# Side-chain preferences of a minibinder against a Trp repressor family protein

The target belongs to the Trp operon repressor family, and the sequence used here may represent one domain of the protein.

Target sequence: MQLEKLKGKGLEQLFEAVLSLETMEECYQFFDDLCTVNEMQSLAQRLEVARMLRKGFTYNQIEAETGASTATISRVKRCLNYGNDGYQMALERIGK

Starting design, a minibinder of 64 residues: GKARKLATIDEARRELRAAIAAGGTEQDLDDVFDLVAPLTDDKDKEIHDLAWAIFDEALDVLDQ

Modelled complex:
């Protein structure tokens, strides 16, 4: 895993905070405080790109729908094929 | 067929080398990804593996 290269309790503390969130409102509160608007938009875009790639959409269709660059789509595609199944796991759990 | 897909892979290799020489920016690599991304899903194992090798190298260039 790429994140295993990071050390220290800070990453685990972040994940504990995320795991403590119970509602959509709490997610908005926490991530609005934690992230810039651009950071949140980038994260949301990457998840939508992953969803569309798993559904078989083309690069052109994904670019048109999400505004993502070819590079962004390609980074997500590599994660889907050779990553740790994080996108697949999350998208399956939320029914997407 | 397969001969055309191999020719596309050869073109993508040339585009990758040109993109690296030009600076390896996202814009420089757009054509590489456009050429090989469809072939990363190819059912022929040789085509699939060759396409992924170029795809991975292009991403490594971006992430330098």
């Amino acid at each position: 895993m790429q994140l295993e290269k990071l050390k220290g309790k800070g990453l685990e503390q972040l994940f504990e905070a995320v795991l403590s969130l119970e509602t959509m409102e709490e997610c908005y509160q926490f991530f609005d405080d934690l992230c810039t608007v651009n950071e949140m938009q980038s994260l949301a875009q990457r998840l939508e790109v992953a969803r569309m790639l798993r559904k078989g959409f083309t690069y052109n269709q994904i670019e048109a729908e999400t505004g993502a660059s070819t590079a962004t789509i390609s980074r997500v595609k590599r994660c889907l094929n050779y990553g740790n199944d994080g996108y697949q796991m999350a998208l399956e759990r939320i029914g997407k | 067929g397969k001969a055309r897909k191999l020719a596309t892979i050869d073109e993508a290799r040339r585009e990758l080398r040109a993109a690296i020489a030009a600076g390896g920016t996202e814009q420089d690599l757009d054509d590489v990804f456009d050429l090989v991304a469809p072939l990363t899903d190819d059912k022929d194992k040789e085509i699939h593996d060759l396409a992924w090798a170029i795809f991975d190298e292009a991403l490594d260039v971006l992430d330098q």

The site is largely helical. It comprises target Y59, N60 and E63, the loop residue S69, the small residues T70, A71 and S74, and the basic residues R75, K77 and R78, followed by N81 and Y82. The binder faces it with helices 2 and 3.

All structures and outcomes are computed rather than measured, with the effect of each change inferred from how a model rates the predicted interface. Each trial is made on, and compared with, the best design so far, called the working design.

## Acidic residues of helix 2

Swapped into the starting design, the D41Y change impairs predicted binding. Binder D41 forms a salt bridge with target K77, whereas the tyrosine variant cannot be placed reliably on the target. Losing the negative charge next to the lysine is a plausible cause, although the bulk of the ring may also matter.

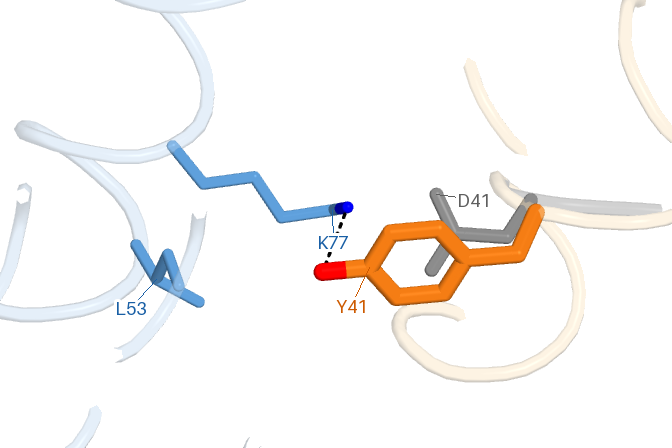
D41Y is shown near target L53 and K77, with the old side chain in gray, the new one in orange and target residues in blue. These views use one predicted model apiece and draw its polar contacts as dashes; the discussion ignores those that don't recur across predictions.

Introducing D30H is expected to leave binding about as it was. Binder D30 only grazes target T70, while histidine rests against it and hydrogen-bonds to target E63. Binder E26 also gains hydrogen bonds to target S69 and the backbone of T70 and A71. These added contacts bring no clear advantage, and the working design keeps D30.

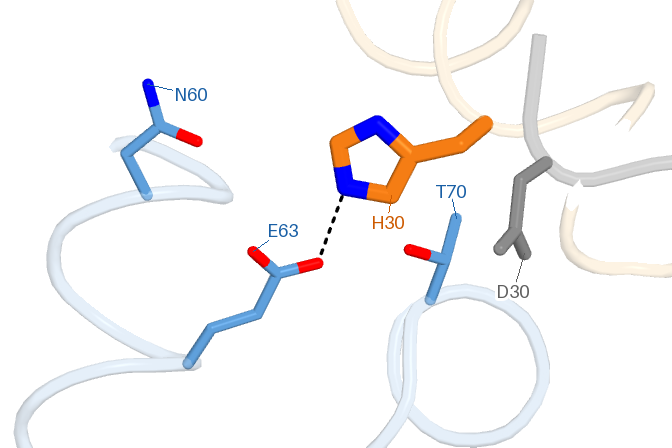
D30H is shown with target N60, E63 and T70.

## Helix 3 and the basic patch

Predicted binding after W52V is much weaker. Binder W52 lies against target K77, R78, N81 and Y82, and with valine the model finds no dependable binding arrangement. A broad indole ring can cover the aliphatic stems of lysine and arginine while reaching a tyrosine, a span that valine is presumably too small to match.

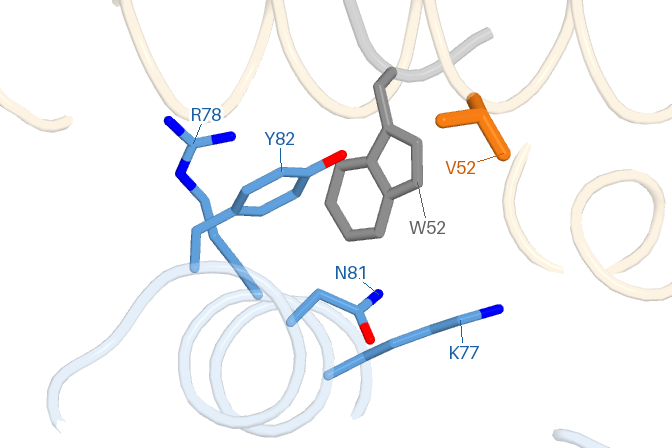
W52V is shown with target K77, R78, N81 and Y82.

Here W52Y is examined, and modelled binding is diminished by it. The loss is smaller than with valine, though the binder's placement is again uncertain. Tyrosine may preserve some of the flat surface that tryptophan offers the target, but an aromatic ring alone appears insufficient.

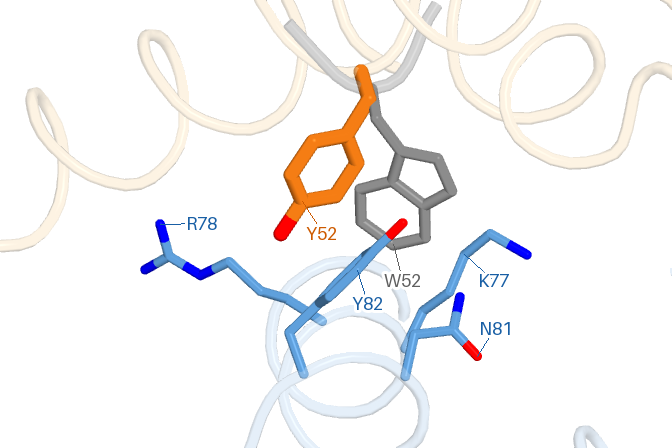
W52Y is drawn among target K77, R78, N81 and Y82.

Adding D60G to the binder should make little difference to binding. The salt bridge from binder D60 to target R78 disappears, and glycine makes no lasting contact, while binder D56 gains packing against that arginine. Because binder D56 and D63 also pair with R78, the bridge from D60 may be redundant. The change is not retained.

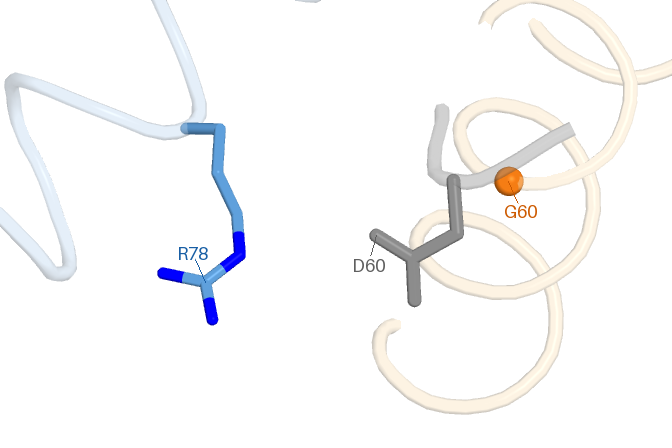
D60G is shown beside target R78.

In the working design, the D63Q change severely impairs predicted binding. Binder D63 forms salt bridges with both target R75 and R78, and the variant has no well-defined position on the target. Glutamine can hydrogen-bond but is longer and neutral, which suggests that a carboxylate matters far more here than at binder position 60.

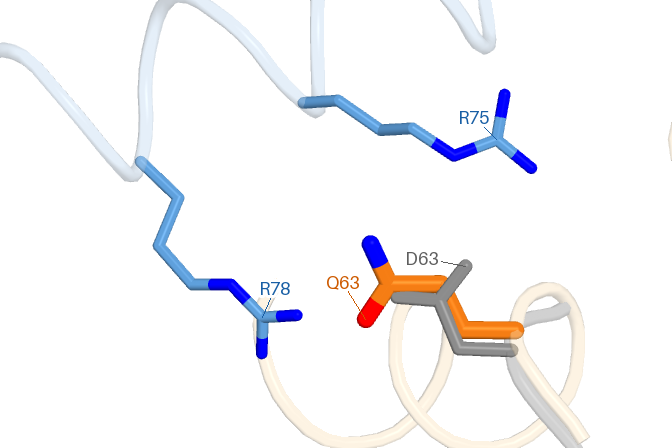
D63Q is overlaid on the earlier design's pose, beside target R75 and R78.

Introducing L59V is predicted to raise binding. Binder L59 sits against target S74 and R78, and valine keeps both contacts while adding R75. Further packing appears between binder F55 and target R78, binder D56 and target Y82, and binder L62 and target R75. With these neighbours, a shorter side chain may let helix 3 settle closer. L59V enters the working design.

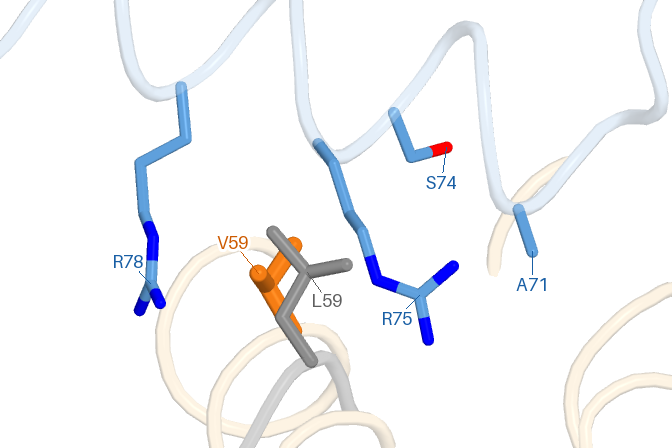
L59V is shown with target A71, S74, R75 and R78.

## The hydrophobic centre and its acidic border

Computed binding after F33N/F55R/L62M is much weaker. In the working design, binder F33 on helix 2 touches target T70 and S74. On helix 3, F55 meets target S74, K77 and R78, and L62 meets target A71 and R75. The variant yields no trustworthy complex. Removing two aromatic rings and placing arginine near a basic patch could both be costly, but the trial cannot separate the changes.

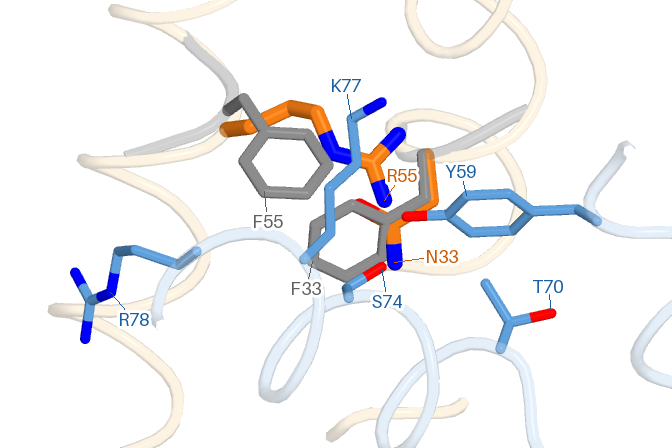
F55R and F33N are overlaid on the earlier design's pose, with target Y59, T70, S74, K77 and R78.

The next trial examines D56Y/V59W/D63W, which greatly diminishes predicted binding. Beforehand, binder D56 makes a backbone hydrogen bond to target R78 and touches Y82, binder V59 fits against target S74, R75 and R78, and binder D63 bridges both arginines. The new contacts cannot be assigned reliably. Three large rings may crowd this face while two negative charges are lost, and no single change can be blamed.

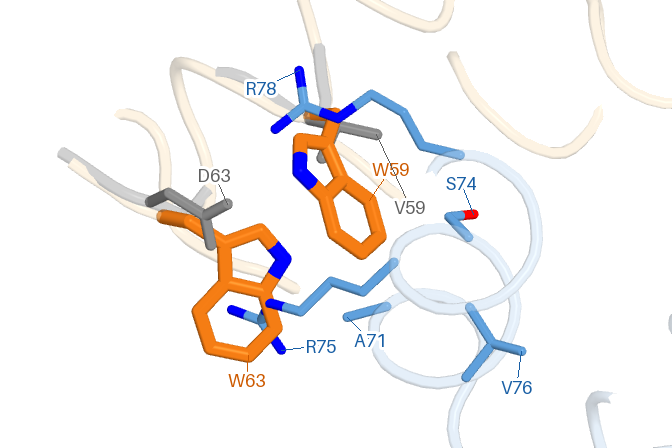
V59W and D63W are overlaid on the earlier design's pose, with target A71, S74, R75, V76 and R78.

Adding D63L should make binding far weaker. Leucine cannot form the salt bridges to target R75 and R78, and the model no longer settles on a bound arrangement. Polar and hydrophobic replacements have now both fared badly, pointing to the lost charge as the likely common cause.

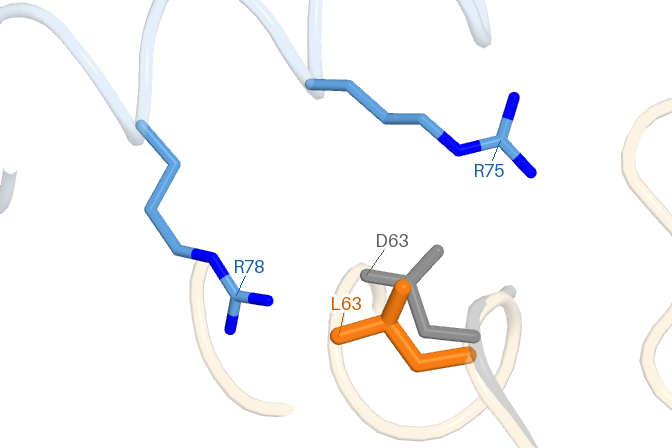
D63L is overlaid on the earlier design's pose, next to target R75 and R78.

Swapped into the working design, D30E/F55Y/D63L sharply impairs modelled binding. The changes lengthen the acid near target T70, add a hydroxyl to the ring facing target S74, K77 and R78, and remove the acid bridging target R75 and R78. The resulting placement is uncertain. Since D63L alone produces a large loss, little can be concluded about the other two changes.

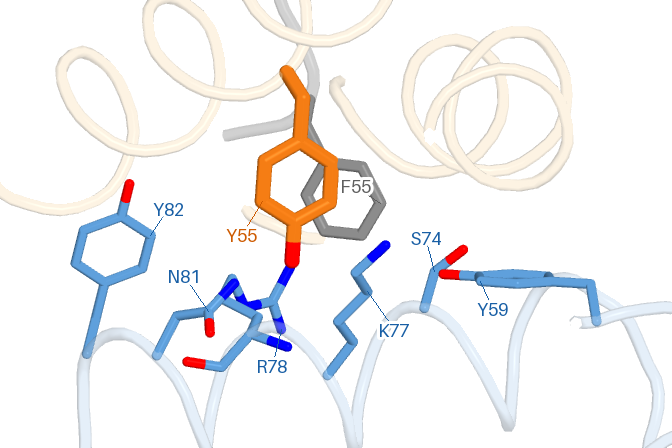
F55Y is shown with target Y59, S74, K77, R78, N81 and Y82.

Introducing D56S is expected to leave binding essentially intact. Serine keeps the backbone hydrogen bond to target R78 and makes another hydrogen bond to it, but lacks the aspartate's contact with target Y82. The gain and loss may offset each other, and D56 stays.

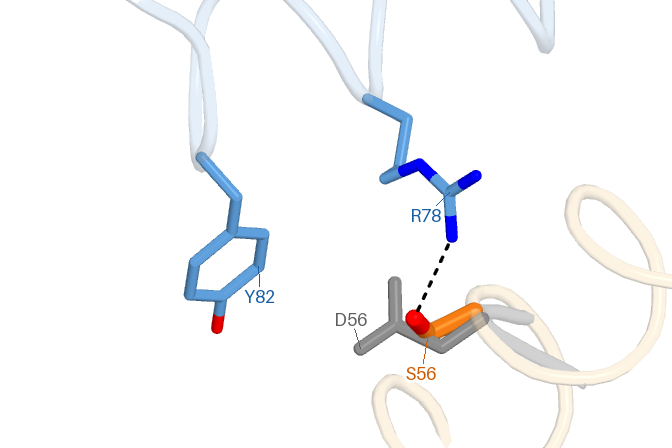
D56S is shown with target R78 and Y82.

## The flanks of the site

Predicted binding after D34R is stronger. Binder D34, on helix 2, has no persistent target contact, whereas arginine hydrogen-bonds to target N60 and forms a salt bridge with E63. Its length and positive charge appear to suit this acidic edge of a mostly basic site. Nearby, binder D30 gains a hydrogen bond to target T70 but comes close to the like charge of E63, and binder F33 loses its contact with T70. D34R joins L59V in the working design.

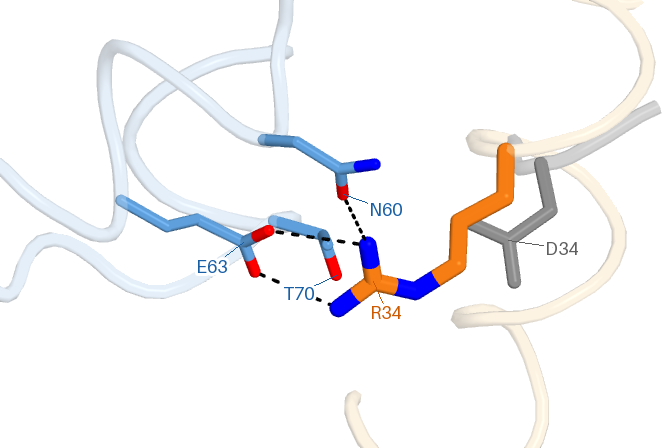
D34R is shown with target N60, E63 and T70.

Here W52Q is examined, and it reduces computed binding. Glutamine touches and hydrogen-bonds to target Y82, but gives up the tryptophan's contacts with K77, R78 and N81. Binder T40 also loses its hydrogen bond and packing with target K77, although binder F33 regains target T70. As with valine and tyrosine, reduced coverage is a likely explanation.

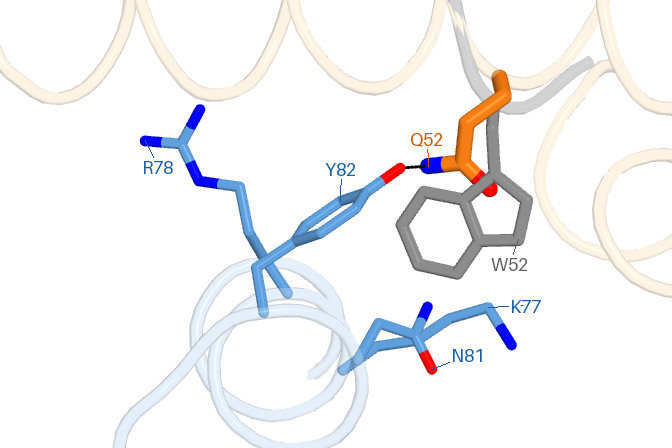
W52Q is shown with target K77, R78, N81 and Y82.

## The surface around target S74

Adding F33Q to the binder should make binding much weaker. The phenyl ring of binder F33 rests on target S74, and the glutamine variant cannot be positioned with confidence. The small target residues here probably leave room for a rigid, nonpolar ring, which a flexible amide replaces poorly.

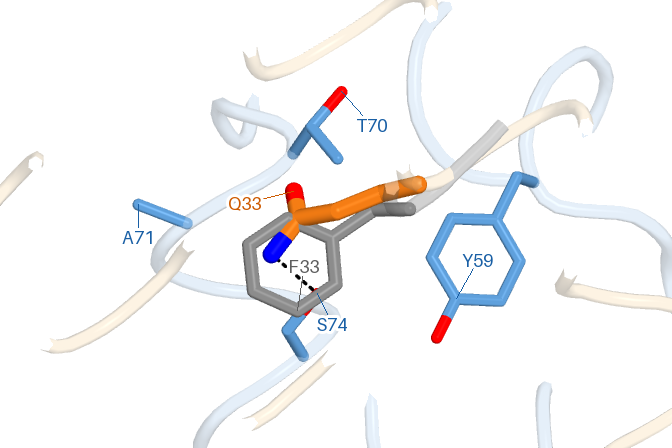
F33Q is shown with target Y59, T70, A71 and S74.

Swapped into the working design that now carries R34, D56S does not appreciably alter predicted binding. Here the aspartate both touches and hydrogen-bonds to target Y82. Serine gives up these contacts, keeps the backbone hydrogen bond to target R78 and again adds a hydrogen bond to that residue. The position thus tolerates serine in both backgrounds, and D56 is retained.

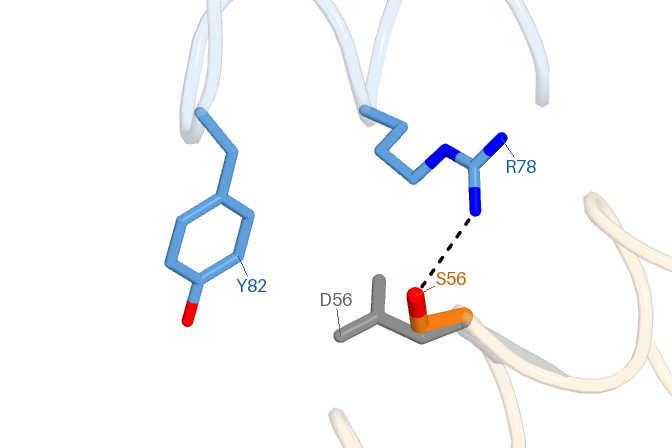
D56S is drawn beside target R78 and Y82.

Introducing E26S/V59D/D63W is predicted to lower binding steeply. In the working design, binder E26 touches target A71 and pairs with R75, binder V59 lies against target S74 and R78, and binder D63 pairs with both arginines. No reliable complex emerges for the variant. The loss of both acidic partners of target R75 and the placement of a charge at a packing position may each contribute. The result agrees with the other replacements of binder D63 without isolating any change.

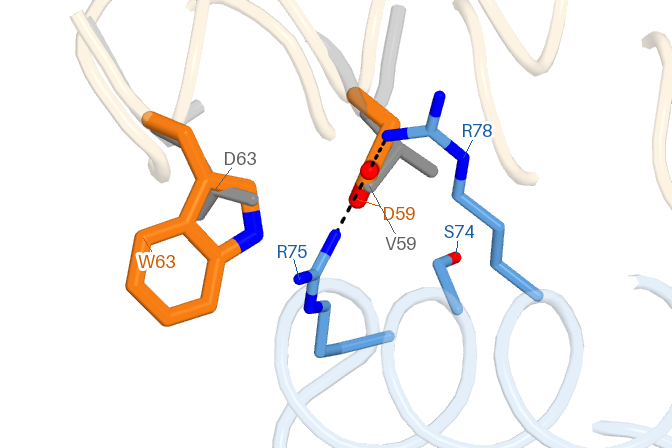
V59D and D63W are shown with target S74, R75 and R78.

Modelled binding after D31R/F55L/V59L is stronger. Binder position 31, on helix 2, has no steady contact as either aspartate or arginine, so contacts do not explain any role it has. Binder L55 keeps only target S74 from the phenylalanine's partners, while the restored L59 adds target R75 to S74 and R78.

Elsewhere, binder E26 gains a hydrogen bond to target S69, and binder F33 gains contact with target T70 and A71. Binder T40 loses its packing against target K77, and binder D56 loses its backbone hydrogen bond to target R78 and its packing against Y82. Valine was preferred at binder position 59 alongside F55, so the two positions may share limited space, though no variant tests this directly. All three changes are carried forward.

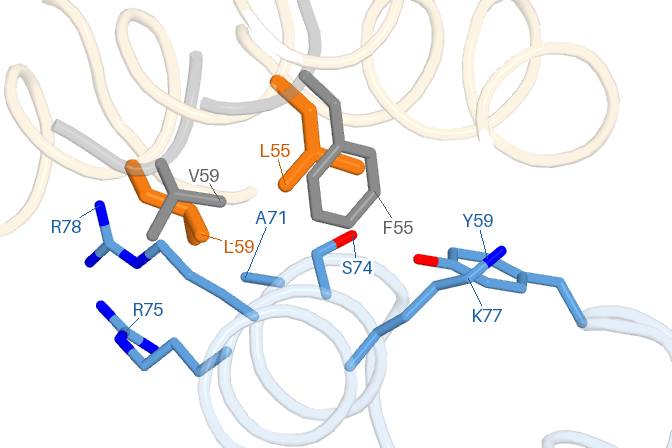
V59L and F55L are shown with target Y59, A71, S74, R75, K77 and R78.

## The interface as a whole

The best design overall differs from the start by D31R/D34R/F55L, with position 59 back at leucine. Its predicted binding is far better than that of the start, and its interface is modelled with confidence.

Final sequence: GKARKLATIDEARRELRAAIAAGGTEQDLDRVFRLVAPLTDDKDKEIHDLAWAILDEALDVLDQ

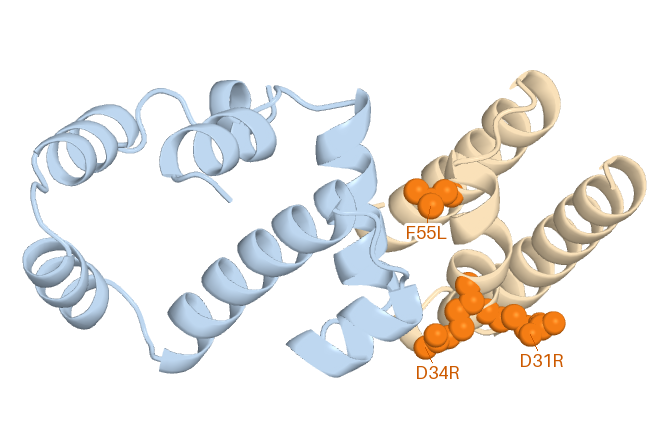
The final complex is shown with the target in pale blue, the binder in pale orange and the side chains that differ from the start as orange spheres.

The predictions favor a binder whose charges complement each part of the site: D63 against target R75 and R78, D41 against target K77, and R34 reaching target N60 and E63. Some polar positions are more permissive, since binder D60 tolerates glycine, D56 serine and D30 histidine, each without clear gain.

For packing, the predictions favor binder W52 across target K77, R78, N81 and Y82, and binder F33 over target T70, A71 and S74. Binder positions 55 and 59 do best with nonpolar side chains considered as a pair, either phenylalanine with valine or, in the best design and alongside R31, two leucines. The clearest changes to avoid are neutral replacements of binder D63, smaller residues at W52, glutamine at F33 and tyrosine at D41. A very bulky or charged residue at position 59, or arginine at 55, also appears unfavorable, although that evidence comes only from combined changes.